The target is a bromo domain-containing protein from Perkinsus.

Target sequence: MPDWERNEYRRLIQRICRHHKDVVEPFINPVPKNVPRYYDVISTPMDIGMIREKLDSFAYASRAEFEGDVRQMLSNAYLYNSPGEYVFERALEFHDLFNEQMNNTVAAVLEKAVQEEEAVMKTKRRRKA

Starting antibody Fv (heavy-chain residues prefixed H:, light-chain L:, target unprefixed, each chain numbered sequentially): VH: EVKLVESGGGLVQPGGSLTLSCATSGFSIDDVVMYWVRQTPEKRLEWVAYIFQLVNLIYYSDAVKGRFTISRDNAKNTLFLQMSRLKSEDTAVYYCARSFLRALKYWGQGTSVTVSS VL: DVVMTQTPLSLPVSLGDQASISCRSSQSLLDSNGRMYLHWYLQKPGQSPKLLIYKVSNRASGVPDRFSGSGSGTDFTLKISRVEAEDLGVYFCSQSSSSLLVTFGGGTKLEIK

Structure prediction before any mutation:
Amino acid sequence: MPDWERNEYRRLIQRICRHHKDVVEPFINPVPKNVPRYYDVISTPMDIGMIREKLDSFAYASRAEFEGDVRQMLSNAYLYNSPGEYVFERALEFHDLFNEQMNNTVAAVLEKAVQEEEAVMKTKRRRKA
Amino acid sequence: EVKLVESGGGLVQPGGSLTLSCATSGFSIDDVVMYWVRQTPEKRLEWVAYIFQLVNLIYYSDAVKGRFTISRDNAKNTLFLQMSRLKSEDTAVYYCARSFLRALKYWGQGTSVTVSS
Amino acid sequence: DVVMTQTPLSLPVSLGDQASISCRSSQSLLDSNGRMYLHWYLQKPGQSPKLLIYKVSNRASGVPDRFSGSGSGTDFTLKISRVEAEDLGVYFCSQSSSSLLVTFGGGTKLEIK
Repeated sequence: MPDWERNEYRRLIQRICRHHKDVVEPFINPVPKNVPRYYDVISTPMDIGMIREKLDSFAYASRAEFEGDVRQMLSNAYLYNSPGEYVFERALEFHDLFNEQMNNTVAAVLEKAVQEEEAVMKTKRRRKA
Repeated sequence: EVKLVESGGGLVQPGGSLTLSCATSGFSIDDVVMYWVRQTPEKRLEWVAYIFQLVNLIYYSDAVKGRFTISRDNAKNTLFLQMSRLKSEDTAVYYCARSFLRALKYWGQGTSVTVSS
Repeated sequence: DVVMTQTPLSLPVSLGDQASISCRSSQSLLDSNGRMYLHWYLQKPGQSPKLLIYKVSNRASGVPDRFSGSGSGTDFTLKISRVEAEDLGVYFCSQSSSSLLVTFGGGTKLEIK
């Protein structure tokens, strides 16, 4: 994954966290070990803190890996909680925000990729001349 | 862009059956909450059913529970409403809708169902 | 279920008038974190409903600033500062405060008197 693309995903997470603090609150940190049955039900814990650390440490090879962790975090919330419960409802909102921001980010990533291809083609034409 | 298009409406006799379709594009229907909402001849809006497929969550309004079935075909990105034992009270324009931040932000154009002898 | 009551049922106006539409819920929409999931829709003749205002006061994309929403608890208001011909139609409020369940008000028809 290019650094500029990874930085787009870092900005996406940062925008959601900055503008929707109440929505992201349950997901900032790992679920405490003393929450009843949580780690019996959830085999792949995930939180925003871990996602940020993985972005910062270059752990994601692709967009699919990054999206996979976000969706794992949301799926954990839906599995452990029931509709109407606080965390379930925050997960629904985060899910919608993520999908919208991700659609906008993918469009920007594709545009940057096209611009870089055009710049490379212009450089190749100049070297031949 | 998000697009929803309903089809399958028509005139049906009481006790009959009808299946509505909602063709979608621009998003995956299993990754969002999808609704059927109907508008009666008196122009009242009533939710009918919703599905959040990711967690196998399906729910029906009391008016249609046991008679209607919401389903989807993810490969075709299409939502369905199978209606049986239709009553005159089911006469309405049926919309599919996708939620965003708990509001119904995206609506189709609707398909008309008339239940009349 | 949460019952939503709109008043008036019909609101005749002249173009350029201010309009005010009321929506009342049978129980408070205020959740434990101070959020209220009260929305407004406009249905123009021959069209499907379109989201106008979400979460009490947030305008949806492309909605002019002459539309404003306000309220708390059980009482909510939609105001149009200067009615234009394109604003005519039926306005619905709705709530989704208890998760995925959605209920709608009975509608208010904004029409030329």

All structures and outcomes here are computed predictions, not laboratory measurements.

## Round 1

Q: What happens with H:V32D, H:F52Y and H:L101P, one in each heavy-chain CDR?

A: Predicted affinity is far lower. In the parent sequence, H:V32 grazes N99, H:F52 rests on Y78 and L92, and H:L101 lies against E93 and L97 while its backbone hydrogen-bonds to D96. The variant cannot be placed reliably. Proline restricts the loop and lacks a backbone NH, making it a plausible culprit, though no edit is isolated.

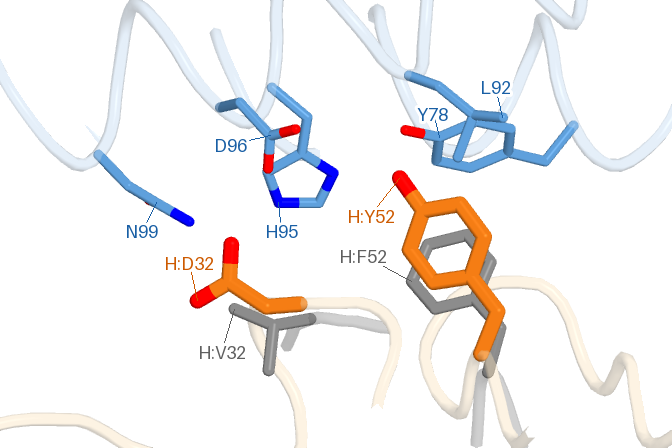
H:F52Y and H:V32D, overlaid on the parent's pose near Y78, L92, H95, D96 and N99, with old side chains gray, new ones orange and target residues blue. Throughout, dashed lines are the polar contacts of just the one model drawn; some don't hold up in repeat predictions, and the text doesn't count them.

## Round 2

Q: How does L:S32R in CDR-L1 fare?

A: The variant is predicted to bind more tightly and becomes the parent sequence. Serine makes no lasting contact, and arginine only brushes G84, so the gain may be indirect. H:Y106 now meets E100, L:R35 meets E93 but loses a hydrogen bond to the D22 backbone, and H:R102 no longer sits close to the similarly charged R90.

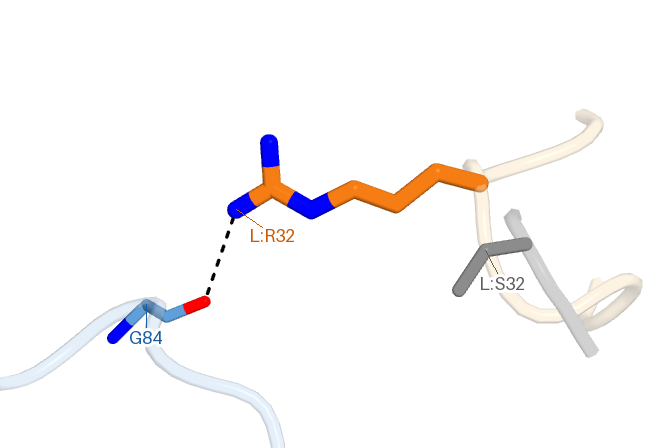
L:S32R beside target G84.

## Round 3

Q: What about H:V55I in CDR-H2 with H:R102L in CDR-H3?

A: Predicted affinity is higher, and both edits are kept. Isoleucine retains valine's contact with Y78 and also reaches F88. H:L102 trades arginine's salt bridge to E89 for packing against E89, L92 and E93. L:R32 and L:N33 engage Y86, while H:K105 and H:Y106 let go of E100. Fuller coverage of nonpolar surface probably outweighs the lost salt bridges, though the credit cannot be divided.

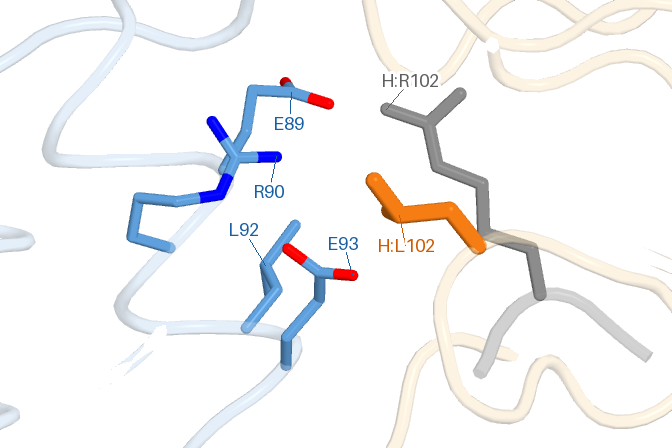
H:R102L among E89, R90, L92 and E93.

## Round 4

Q: Do H:D31E, L:L30V and L:M36S, all in the first CDRs, change anything?

A: Predicted affinity is about the same, so the parent sequence stays. Glutamate preserves aspartate's salt bridge to R71 and hydrogen bonds to H95 and N99, giving up the packing against H95. Either acid seems to serve. Neither light-chain position holds a steady contact before or after, although L:R35 stops leaning on R90.

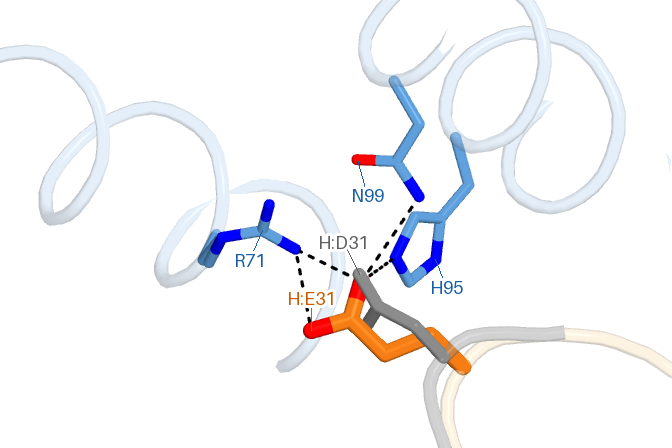
H:D31E with R71, H95 and N99.

## Round 5

Q: What follows from H:L57F in CDR-H2, H:F100I in CDR-H3 and L:Y37W in CDR-L1?

A: This variant is predicted to bind far more weakly and is dropped. In the parent sequence, H:L57 touches P83, H:F100 lies across D96 and E100, and L:Y37 hydrogen-bonds to R90 and E93. No dependable pose emerges after the edits. Losing the tyrosine hydroxyl or the flat phenylalanine ring could each be costly.

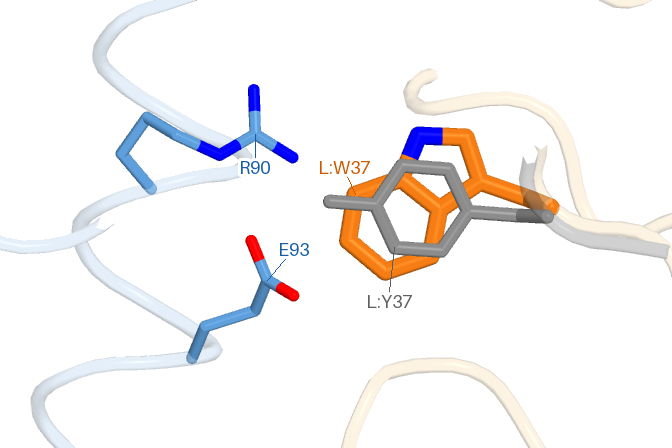
L:Y37W, overlaid on the parent's pose near R90 and E93.

## Round 6

Q: What does H:I55T do on its own?

A: It leaves predicted affinity far lower, and isoleucine stays. Threonine still touches Y78 but no longer reaches F88. It is shorter and brings a hydroxyl to an aromatic patch, which suggests that this position needs both reach and nonpolar character.

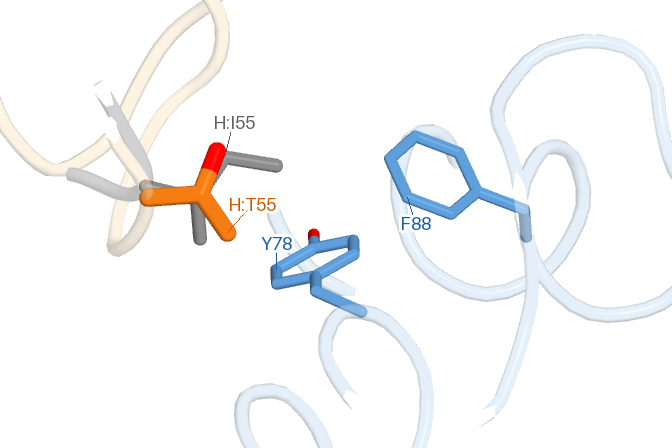
H:I55T next to Y78 and F88.

## Round 7

Q: And H:S99N in CDR-H3?

A: Predicted affinity is essentially unchanged, and the edit is not kept. Serine and asparagine both just skim D96, so the amide finds no new partner. A salt bridge between L:K55 and E93 disappears without evident cost.

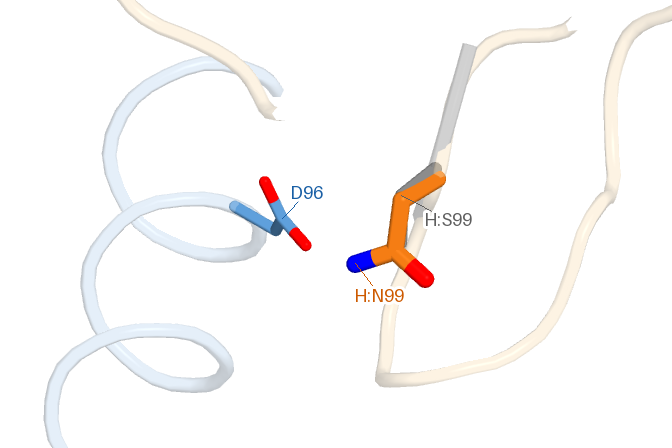
H:S99N near D96.

## Round 8

Q: How does L:R32W compare with the parent sequence?

A: The two are predicted to bind about equally well, so arginine remains. Tryptophan packs against Y86 as arginine does, while L:N33 loses its packing there and L:R35 releases D22. A positive charge therefore seems unnecessary at L:32, where either large side chain can cover the ring.

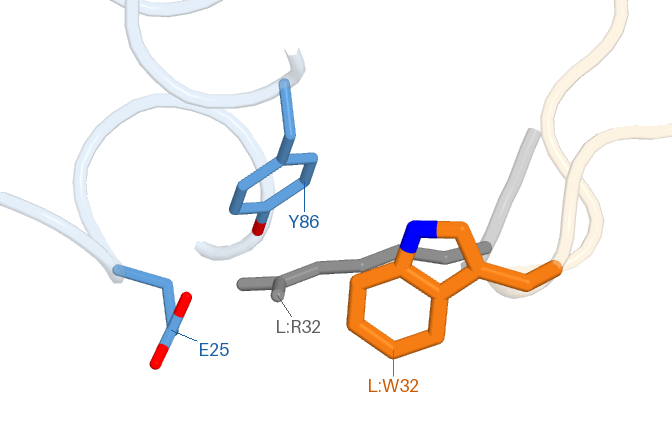
L:R32W with E25 and Y86.

## Round 9

Q: What if H:I55T is combined with L:R35T in CDR-L1 and L:S99T in CDR-L3?

A: Predicted affinity is lower, and all are discarded. H:T55 again misses F88. L:T35 hardly reaches D22, losing arginine's salt bridge but also its like-charge encounter with R90. L:T99 hydrogen-bonds to E89, which serine only grazes. Nearby, H:F52 shifts from Y78 toward P83 and F88. The drop is smaller than with H:I55T alone, so the light-chain edits may partly compensate.

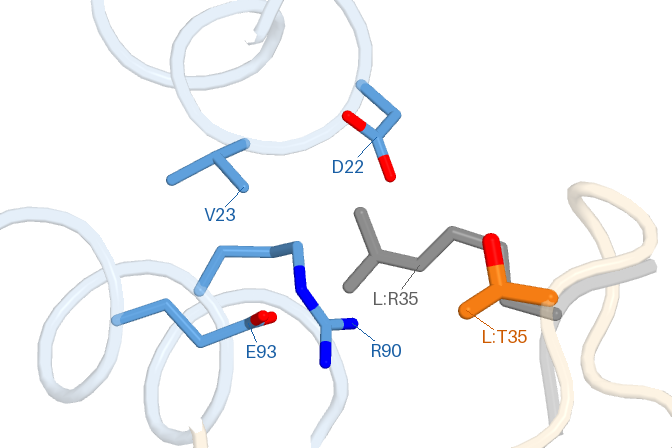
L:R35T with D22, V23, R90 and E93.

## Round 10

Q: Where do H:F52L and H:F100W lead?

A: They lead to much weaker predicted binding, and the parent sequence stands. H:L52 keeps Y78 but exchanges L92 for F88, which H:I55 no longer touches. H:W100 keeps D96 and loses E100. The original phenylalanines may fit these helical surfaces better than a smaller aliphatic group or a larger ring, but either edit could account for the loss.

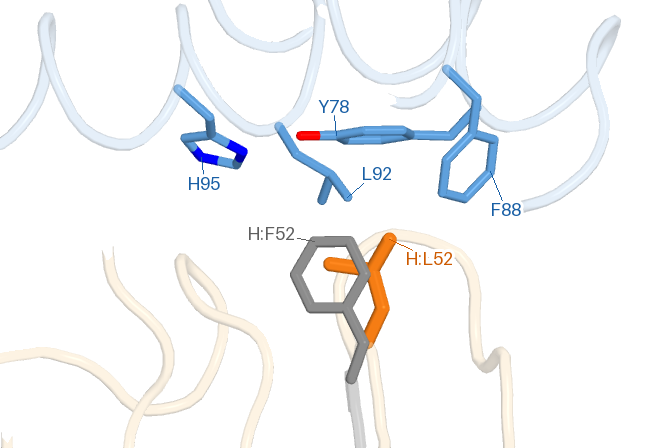
H:F52L among Y78, F88, L92 and H95.

## Round 11

Q: What comes of H:D31E and L:R35T together with L:V56A in CDR-L2?

A: The design is predicted to bind more tightly, and all three edits enter the parent sequence. H:E31 maintains the polar links to R71, H95 and N99, and L:56 has no steady contact as either residue. L:T35 replaces arginine's salt bridge to D22 with a hydrogen bond.

Around it, L:D31 gains a salt bridge to R90 and packs on Y86, while L:N33 moves its hydrogen bond from Y86 to the D22 backbone. Removing a positive charge beside R90 may let the loop settle, although no variant tests L:R35T alone.

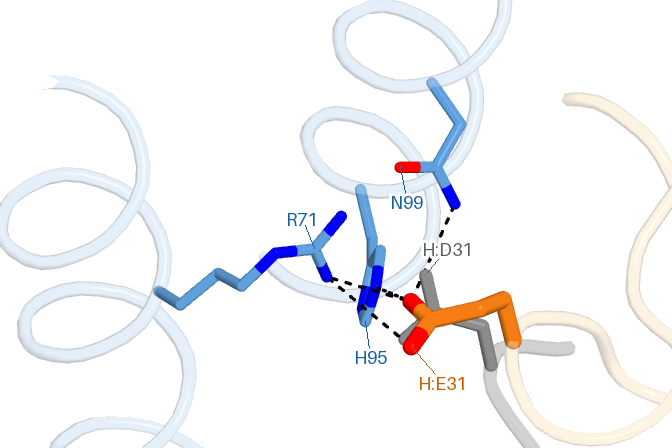
H:D31E with R71, H95 and N99.

## Round 12

Q: How do H:L57F, H:L101I and the reversion L:R32S perform?

A: Predicted affinity is lower, so none is carried forward. H:F57 touches P83 as leucine does, H:I101 retains leucine's contacts with E93, D96 and L97, and H:K105 regains its salt bridge to E100. The visible loss is at Y86, which serine scarcely reaches. That agrees with round 2, though the other edits may contribute.

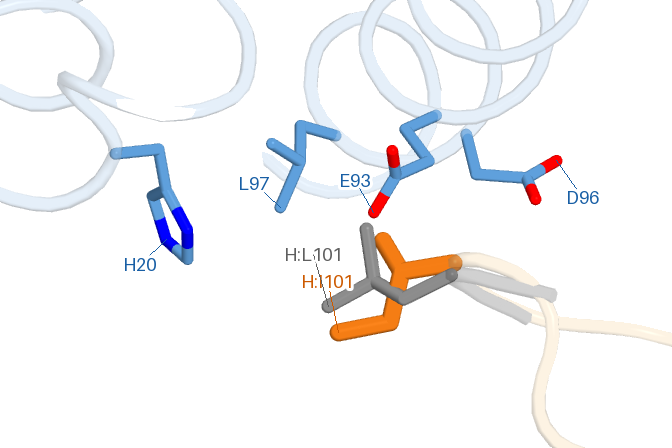
H:L101I with target residues H20, E93, D96 and L97.

## Round 13

Q: What is the effect of H:S99W and H:L101F, both in CDR-H3?

A: The pair is predicted to bind far more weakly and is set aside. H:F101 keeps leucine's partners. H:W99 packs against L92, where serine only skims D96, but H:L102 loses L92, and L:N33 and L:T35 lose their hydrogen bonds to D22. The added bulk may crowd the loop and disturb the neighboring light chain.

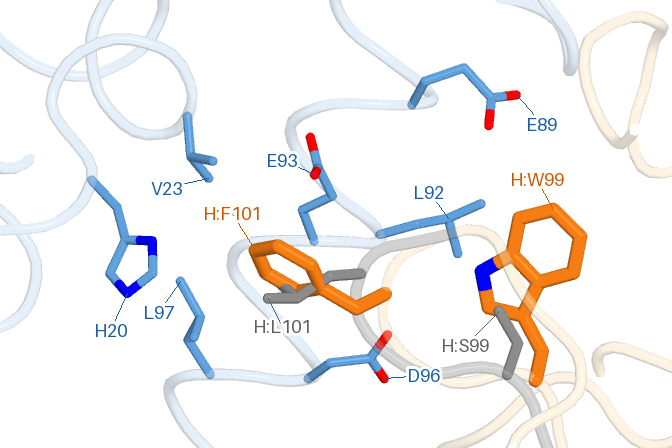
H:L101F and H:S99W with target residues H20, V23, E89, L92, E93, D96 and L97.

## Round 14

Q: What does L:L100R in CDR-L3 bring?

A: Predicted affinity holds about level, and leucine is retained. Arginine still packs against L92 and adds a salt bridge to E89. The cost of stripping water from the charges may cancel what their pairing earns.

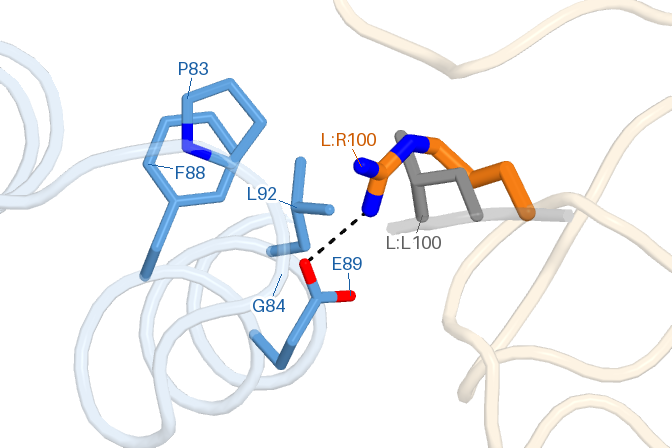
L:L100R with P83, G84, F88, E89 and L92.

## Round 15

Q: How does H:F52Y fare by itself?

A: Predicted binding is much the same, and phenylalanine stays. Tyrosine preserves the packing on Y78 and L92 and adds hydrogen bonds to Y78 and H95, which may merely replace bonds to water. Its tolerance here hints that the other edits cause the loss in round 1, although the parent sequence differs.

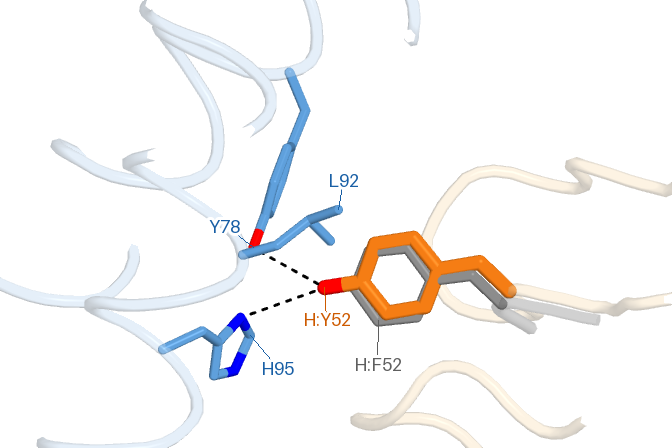
H:F52Y with Y78, L92 and H95.

## What the target wants

The best design carries H:D31E, H:V55I, H:R102L, L:S32R, L:R35T and L:V56A. It has a confidently modelled interface and is predicted to bind far more tightly than the start.

Final sequence: VH: EVKLVESGGGLVQPGGSLTLSCATSGFSIDEVVMYWVRQTPEKRLEWVAYIFQLINLIYYSDAVKGRFTISRDNAKNTLFLQMSRLKSEDTAVYYCARSFLLALKYWGQGTSVTVSS VL: DVVMTQTPLSLPVSLGDQASISCRSSQSLLDRNGTMYLHWYLQKPGQSPKLLIYKASNRASGVPDRFSGSGSGTDFTLKISRVEAEDLGVYFCSQSSSSLLVTFGGGTKLEIK

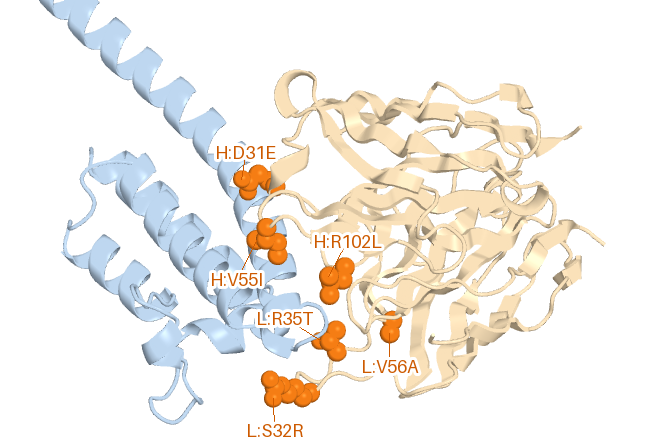
The final complex, with the target pale blue, the binder pale orange and side chains that differ from the start as orange spheres.

The predictions favor nonpolar cover for the helical surface formed by Y78, F88, L92 and L97: phenylalanine or tyrosine at H:52, isoleucine at H:55, and leucine at H:101 and H:102. Phenylalanine at H:100 and a small residue at H:99 are also preferred, on evidence from combined edits.

Around that core, they favor an acid at H:31 for R71, H95 and N99, and a large side chain at L:32 against Y86. In the best model, tyrosine at L:37 bonds to R90 and E93, aspartate at L:31 pairs with R90, and the small neutral residues at L:33 and L:35 bond to D22.

The clearest thing to avoid is a short polar residue at H:55. More tentatively, the predictions discourage proline or extra bulk in CDR-H3 and positive charge beside R90. Added salt bridges or hydrogen bonds, as at L:100 and H:52, do not by themselves raise predicted affinity.